# Designing a minibinder against lumazine synthase

The target is 6,7-dimethyl-8-ribityllumazine synthase from Actinoplanes.

Target sequence: MAGFGDPKMETVDAAGLRLGIVGARWHSDLIDHMIERARAAAAECGVTDVVVTRVAGSVELPVVAQALARTCDAVVALGVVIKGETDHYAYVNESVTSGLTRVALDERTPVGHGVLTVHSMGQARDRAGLEDSIEDKGWQSTVAVLDAALVLRDLAKN

Starting binder sequence: NRYEEEIAFYSELIKALVELLDSVYDRIDQGEDPEENEVIADILERAIELAKFLKREVKEEMAQ

The predicted pose of the binder on its target:
Amino acid sequence: MAGFGDPKMETVDAAGLRLGIVGARWHSDLIDHMIERARAAAAECGVTDVVVTRVAGSVELPVVAQALARTCDAVVALGVVIKGETDHYAYVNESVTSGLTRVALDERTPVGHGVLTVHSMGQARDRAGLEDSIEDKGWQSTVAVLDAALVLRDLAKN
Amino acid sequence: NRYEEEIAFYSELIKALVELLDSVYDRIDQGEDPEENEVIADILERAIELAKFLKREVKEEMAQ
């Protein structure tokens, strides 16, 4: 099935977990909304302990996500990279993706990749969970990372 | 009802246009007719915005 974005997610019972959110300041109107979608996902999953931090741009997300990963049960990183805005589009996307994956494995903490890598602002808006969006990346990434944190907790009990 | 049917129509149209736009950008990234495909991508971006606008108009009429 050819689709857009992540599979459909159902909320989980993550009461008692601590969630870290790191959002880029670049394109702040959109990222503010994605943060609110991540907060809504957390609330729907019963999470009340949420820490929100901002960084200048998407390249700075991994190092700050790492700091959050050390004290949170799950982290979600939110940003937007638009091809027409940088000559280094591929480099930025690879740097962010590699960095967030490395953080998750090094810290043994789920890190959600909520960074939109797109060709246009229109594509970004379609995925940001606005009223007329076709996807809700901030929400979906947050539910996924909370679910992963619960799986890790269950595995640690054995 | 008629409003819900129109909203569903616009929602399906937007999904199809977004899928097509994604495909067009993939072709641009691969170097396939980039000048022509950039024009097509621009047209698709505009069509998506129009469809979103029309969907909002129906929702506003339904709420009255």

All structures and binding changes here are predicted by a computational model, not measured.

## The middle of helix 1

In the starting binder, the first parent, K15 grazes target I134 and V18 rests against it, while D22 hydrogen-bonds to target Q123 and forms a salt bridge with target R127. True or false: K15W/V18W/D22F is predicted to bind less tightly than the parent?

True, so the parent stays. The mutant has no reliable modelled pose. The aromatic rings may crowd the site, and phenylalanine cannot replace aspartate's polar bonds, but no single mutation can be blamed.

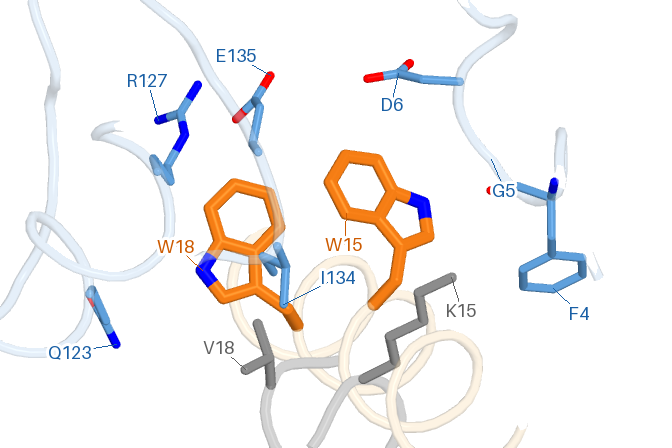
Binder mutations V18W and K15W near target F4, Q123, R127 and I134, with old side chains gray, new ones orange and target residues blue. Throughout, dashed lines are the polar contacts of just the one model drawn; only those that persist from model to model count as bonds in the text.

Binder I14 and K15 both skim target I134, and binder E19 lies against target F4. Is the predicted effect of I14V/K15M/E19D on affinity enhancing, neutral or detrimental?

Neutral, and the mutations are not kept. Binder M15 now sits against target I134, V14 still only skims it, and the shorter D19 loses target F4. The gain and the loss may cancel.

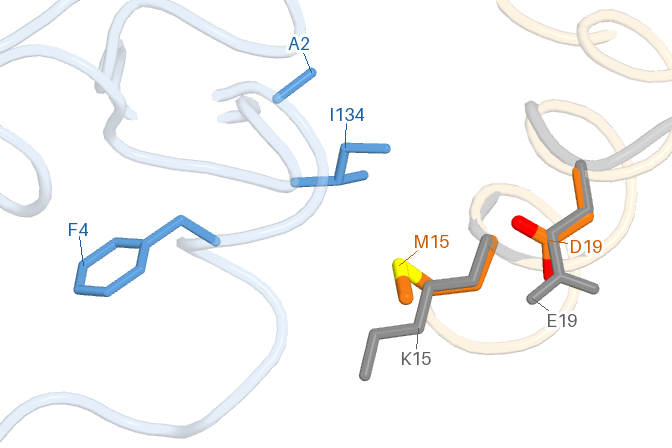
Binder mutations K15M and E19D with target A2, F4 and I134.

Binder V18 leans on target I134. Would V18I, which adds one carbon, be considered an affinity-maturing change?

Yes, it improves predicted affinity, and this mutant becomes the parent. Binder I18 reaches target D126 as well as I134, probably filling the space better. Contacts around target D132 also shift: binder I14 now touches it and K55 forms a salt bridge with it, while binder K52 and R56 let go of it.

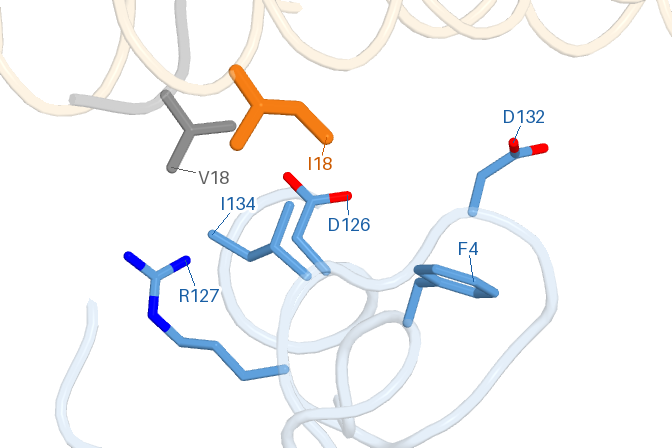
Binder mutation V18I among target F4, D126, R127, D132 and I134.

## Both helices, on and off the contact face

Binder R2 and A8 in helix 1 and I48 in helix 2 make no lasting contact with the target. Is it true that R2I/A8E/I48K is expected to bind less tightly than the parent?

It is, by a wide margin, and the mutant is dropped. No dependable pose emerges, and the old contacts do not explain the loss. The changed charges might disturb how the helices fit together.

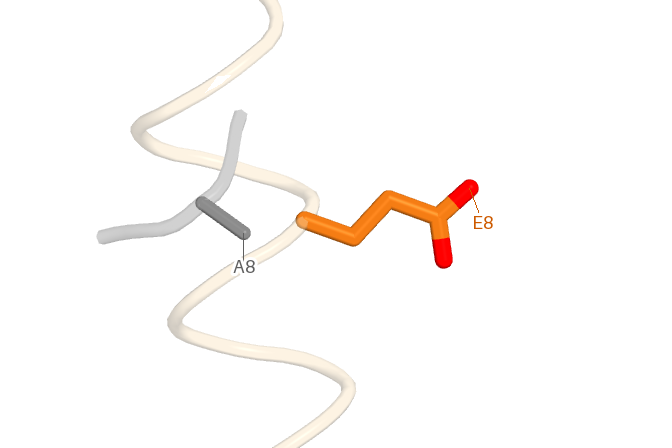
Binder mutation A8E laid onto the parent's pose, with no target residue near enough to draw.

Binder L21 brushes target Q123. On helix 2, E45 hydrogen-bonds to target S120 and K55 pairs with target D132. How would you classify L21K/E45Q/K55G: enhancing, neutral or detrimental?

Strongly detrimental in the prediction, so the parent stands. The model cannot place this mutant with confidence. Glycine removes the charge that meets target D132 and tends to destabilize helices, which is a plausible cause, though the mutations are not separated here.

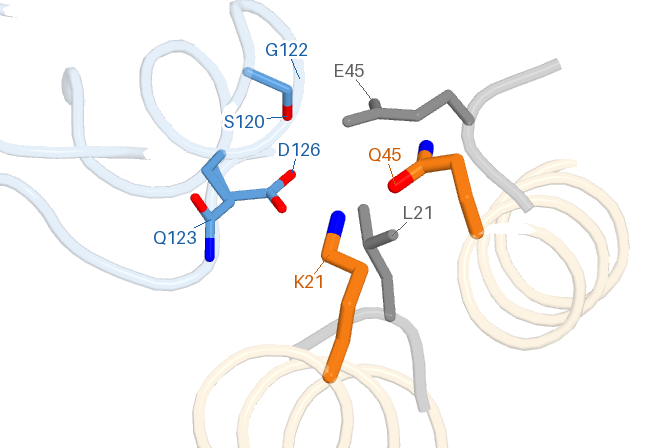
Binder mutations E45Q and L21K beside target S120, G122, Q123 and D126.

Along helix 1, binder I14 touches target D132, and D22 bonds with target Q123 and R127. Binder D29 forms a salt bridge with target K83 and a hydrogen bond with target H119. Would I14Y/D22S/D29I mature affinity?

No, predicted affinity erodes sharply, and the mutant is discarded. Its pose is uncertain. Removing the carboxylates that face the target's positive charges is probably costly, and the bulky tyrosine may add to the problem.

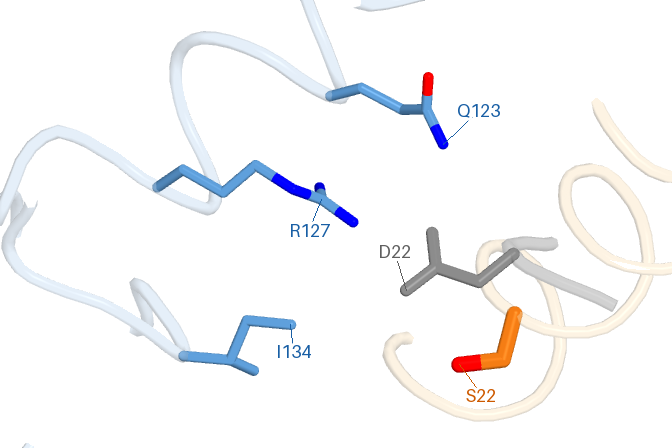
Binder mutation D22S laid onto the parent's pose near target Q123, R127 and I134.

## The charged residues of helix 2

Binder K52 forms a salt bridge with target D126. True or false: the K52H mutant is modelled to bind less tightly than the parent?

True, and lysine is retained. Binder H52 rests against target D132, but the bridge to target D126 is gone, as is binder I14's contact with target D132. Histidine is shorter and mostly uncharged, so it likely serves this acidic patch less well.

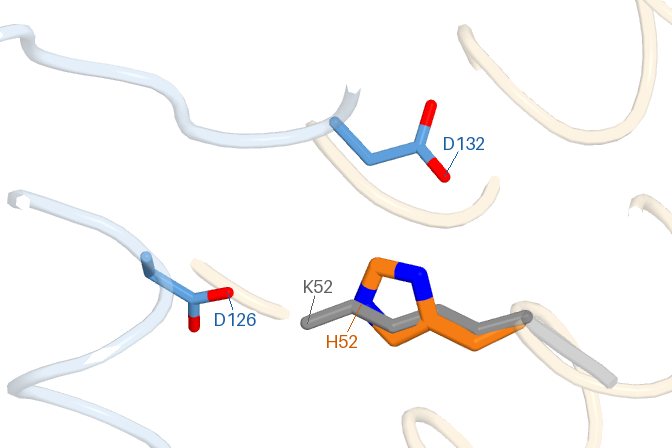
Binder mutation K52H with target D126 and D132.

Binder E38 has no stable partner on the target. Is the charge reversal E38K enhancing, neutral or detrimental?

Neutral for computed affinity, so it is not carried forward. Binder K38 finds no partner either, suggesting that extra positive charge does little when it meets no target acid.

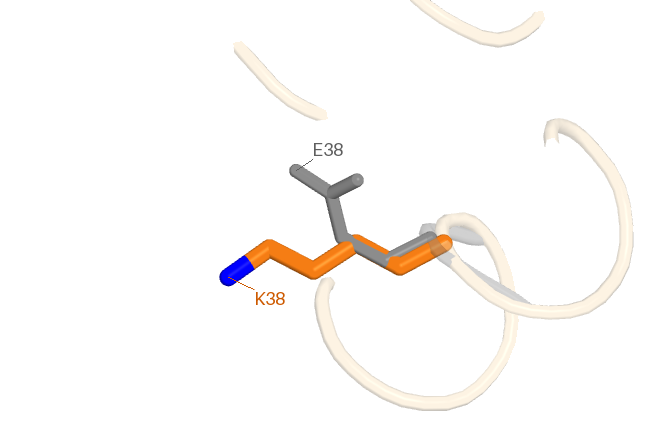
Binder mutation E38K, with no target residue close enough to show.

Binder K55 pairs its charge with target D132. Would K55S count as affinity maturation?

No, predicted affinity falls steeply, and the parent keeps K55. The mutant yields no trustworthy pose. This lone mutation shows that the position matters, probably because serine has neither the reach nor the charge to hold the target's acidic loop.

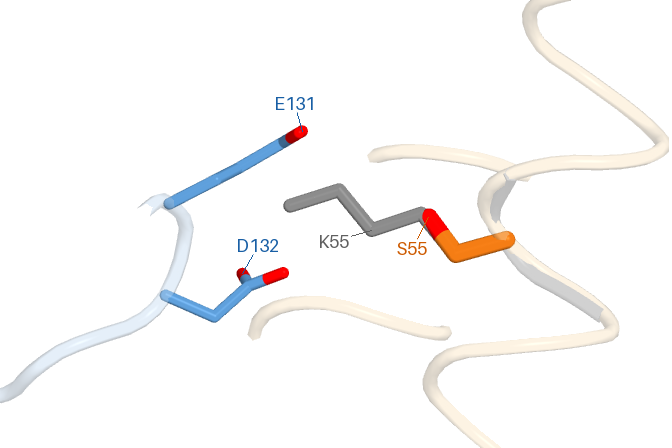
Binder mutation K55S laid onto the parent's pose beside target E131 and D132.

## The helix 1 face and the end of helix 2

Binder I18 contacts target D126 and I134, L21 lightly meets target Q123, and M62 has no steady partner. Is it true or false that I18V/L21Q/M62A is predicted to bind less tightly?

True, and the parent is unchanged. Binder V18 keeps only target I134, Q21 remains marginal, and A62 stays unengaged. Binder I14 and K55 lose target D132 as K52 moves against it, and E45 loses its bond to target S120. Undoing the helpful V18I is the likeliest cause.

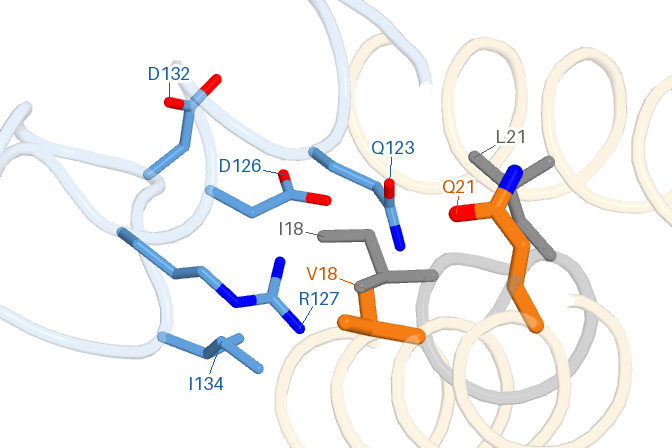
Binder mutations I18V and L21Q among target Q123, D126, R127, D132 and I134.

Binder D22 bonds with target Q123 and R127, Y25 lies against target H119 and Q123, and K59 forms a salt bridge with target E131. Would D22F/Y25F/K59Y be an affinity-maturing combination?

No, it greatly erodes modelled affinity and is set aside. There is no clear pose to inspect. Every mutant that replaces binder D22 fares worse, hinting that its polar bonds matter, although each carries other mutations too.

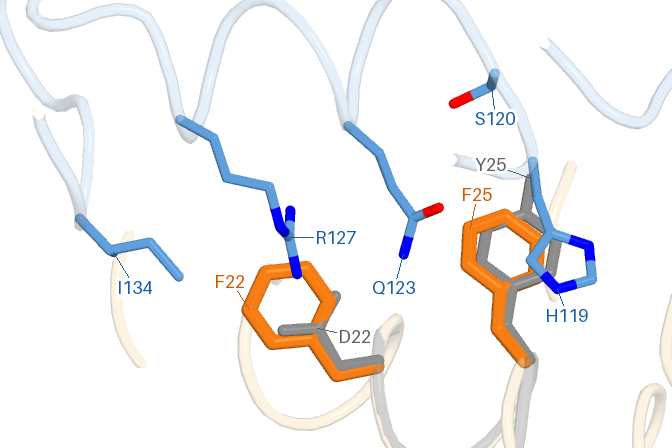
Binder mutations D22F and Y25F laid onto the parent's pose near target H119, Q123 and R127.

The ring of binder Y25 covers target H119 and Q123. Should Y25N alone be classed as enhancing, neutral or detrimental?

Detrimental, with a large predicted loss, so tyrosine stays. The model finds no convincing placement. Asparagine is small and a poor helix former, and it probably cannot supply the ring's broad packing surface.

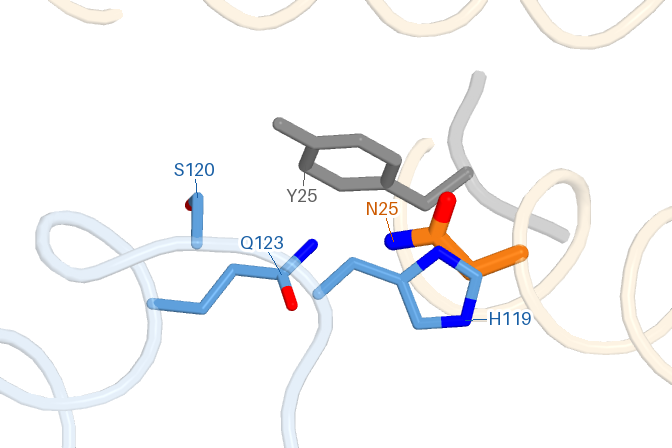
Binder mutation Y25N with target H119, S120 and Q123.

## Around the target's acidic patch

Binder K52 bridges to target D126, whereas binder E5 and V58 have no persistent target contacts. True or false: E5L/K52F/V58A is expected to bind less tightly than the parent?

True, and the predicted drop is large, so the mutant is rejected. Its pose is unresolved. As with K52H, target D126 would lose its positive partner with no replacement, though the other mutations may contribute.

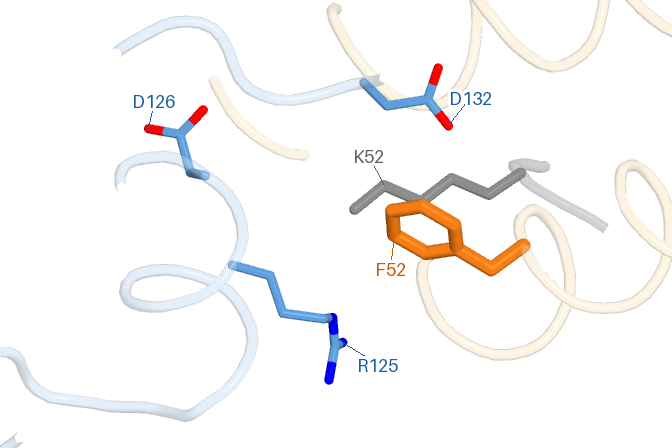
Binder mutation K52F near target R125, D126 and D132.

Binder K59, late in helix 2, pairs with target E131. Is K59R enhancing, neutral or detrimental for affinity?

Neutral in the model, and the parent keeps lysine. Binder R59 makes the same salt bridge, so either long, positive side chain appears adequate.

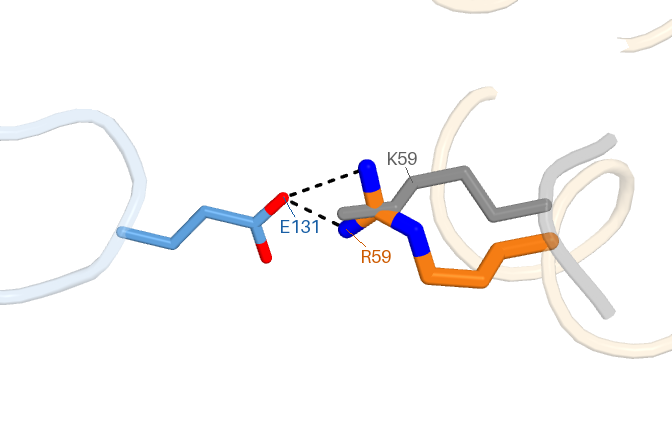
Binder mutation K59R beside target E131.

Binder S11 in helix 1 only just reaches target D132. Would S11T mature affinity?

No, predicted affinity stays about flat, and serine remains. Binder T11 makes the same glancing contact, so the added methyl group seems to find little to press against.

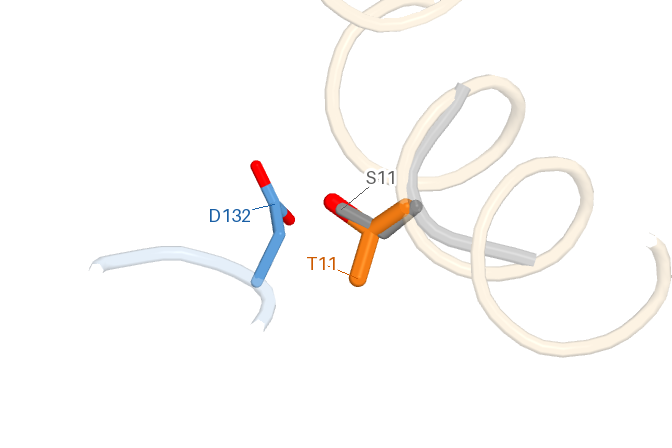
Binder mutation S11T beside target D132.

Binder L21 grazes target Q123, while I28 in helix 1 and I43 in helix 2 have no steady hold on the target. True or false: L21K/I28V/I43K is predicted to bind less tightly than the parent?

False; it is predicted to bind far more tightly and becomes the parent. Binder K21 takes over the salt bridge to target D126 from binder K52. Binder V28 and D29 settle against target H119, while K43 has no stable target contact.

Binder D22 now lies close to the like-charged target D126, a repulsion that K21 may soften. The new bridge and packing plausibly explain the gain, but no mutation is isolated. L21K also appears in the much poorer L21K/E45Q/K55G, so the accompanying mutations matter.

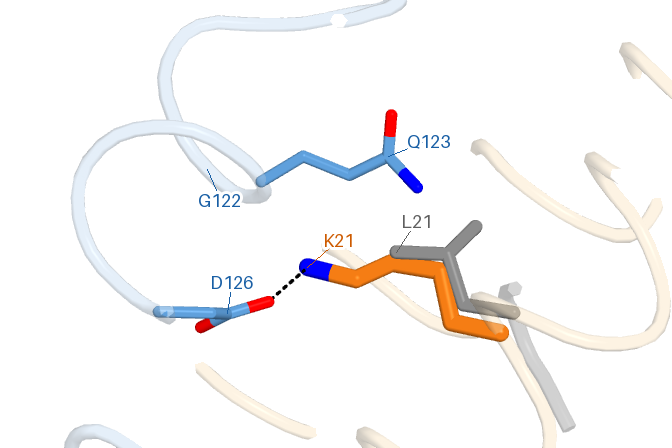
Binder mutation L21K with target G122, Q123 and D126.

## The whole interface

The best design carries V18I/L21K/I28V/I43K. It has a confidently modelled interface and is predicted to bind far better than the starting binder.

Final binder sequence: NRYEEEIAFYSELIKALIELKDSVYDRVDQGEDPEENEVIADKLERAIELAKFLKREVKEEMAQ

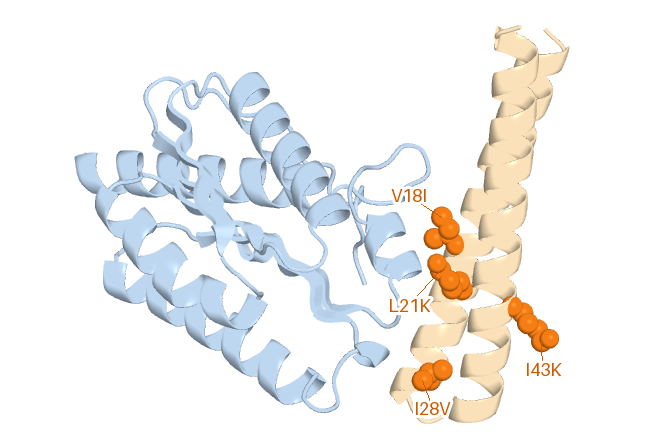
The final complex, with the target pale blue, the binder pale orange and side chains that differ from the start shown as orange spheres.

On binder helix 1, the predictions favor isoleucine over valine at 18, against target D126 and I134, and tyrosine at 25, over target H119 and Q123. The best design also places I14 against target D132 and V28 against target H119. It keeps acids at 22 for target Q123 and R127, at 29 for target K83 and H119, and at 45 in helix 2 for target S120. Support for positions 14, 22, 28, 29 and 45 comes only from contacts and combined mutations.

Opposite target D126, E131 and D132, the predictions favor long, positive side chains. Binder K21 pairs with target D126, K52 rests on target D132, and K55 bridges to target E131 and D132. Either lysine or arginine suits binder position 59.

They disfavor trading binder Y25 or K55 for small polar residues, removing the charge at 52, and putting several aromatics in place of charged interface residues. Even positions with no target contact call for care, since changing them together can sharply lower predicted binding.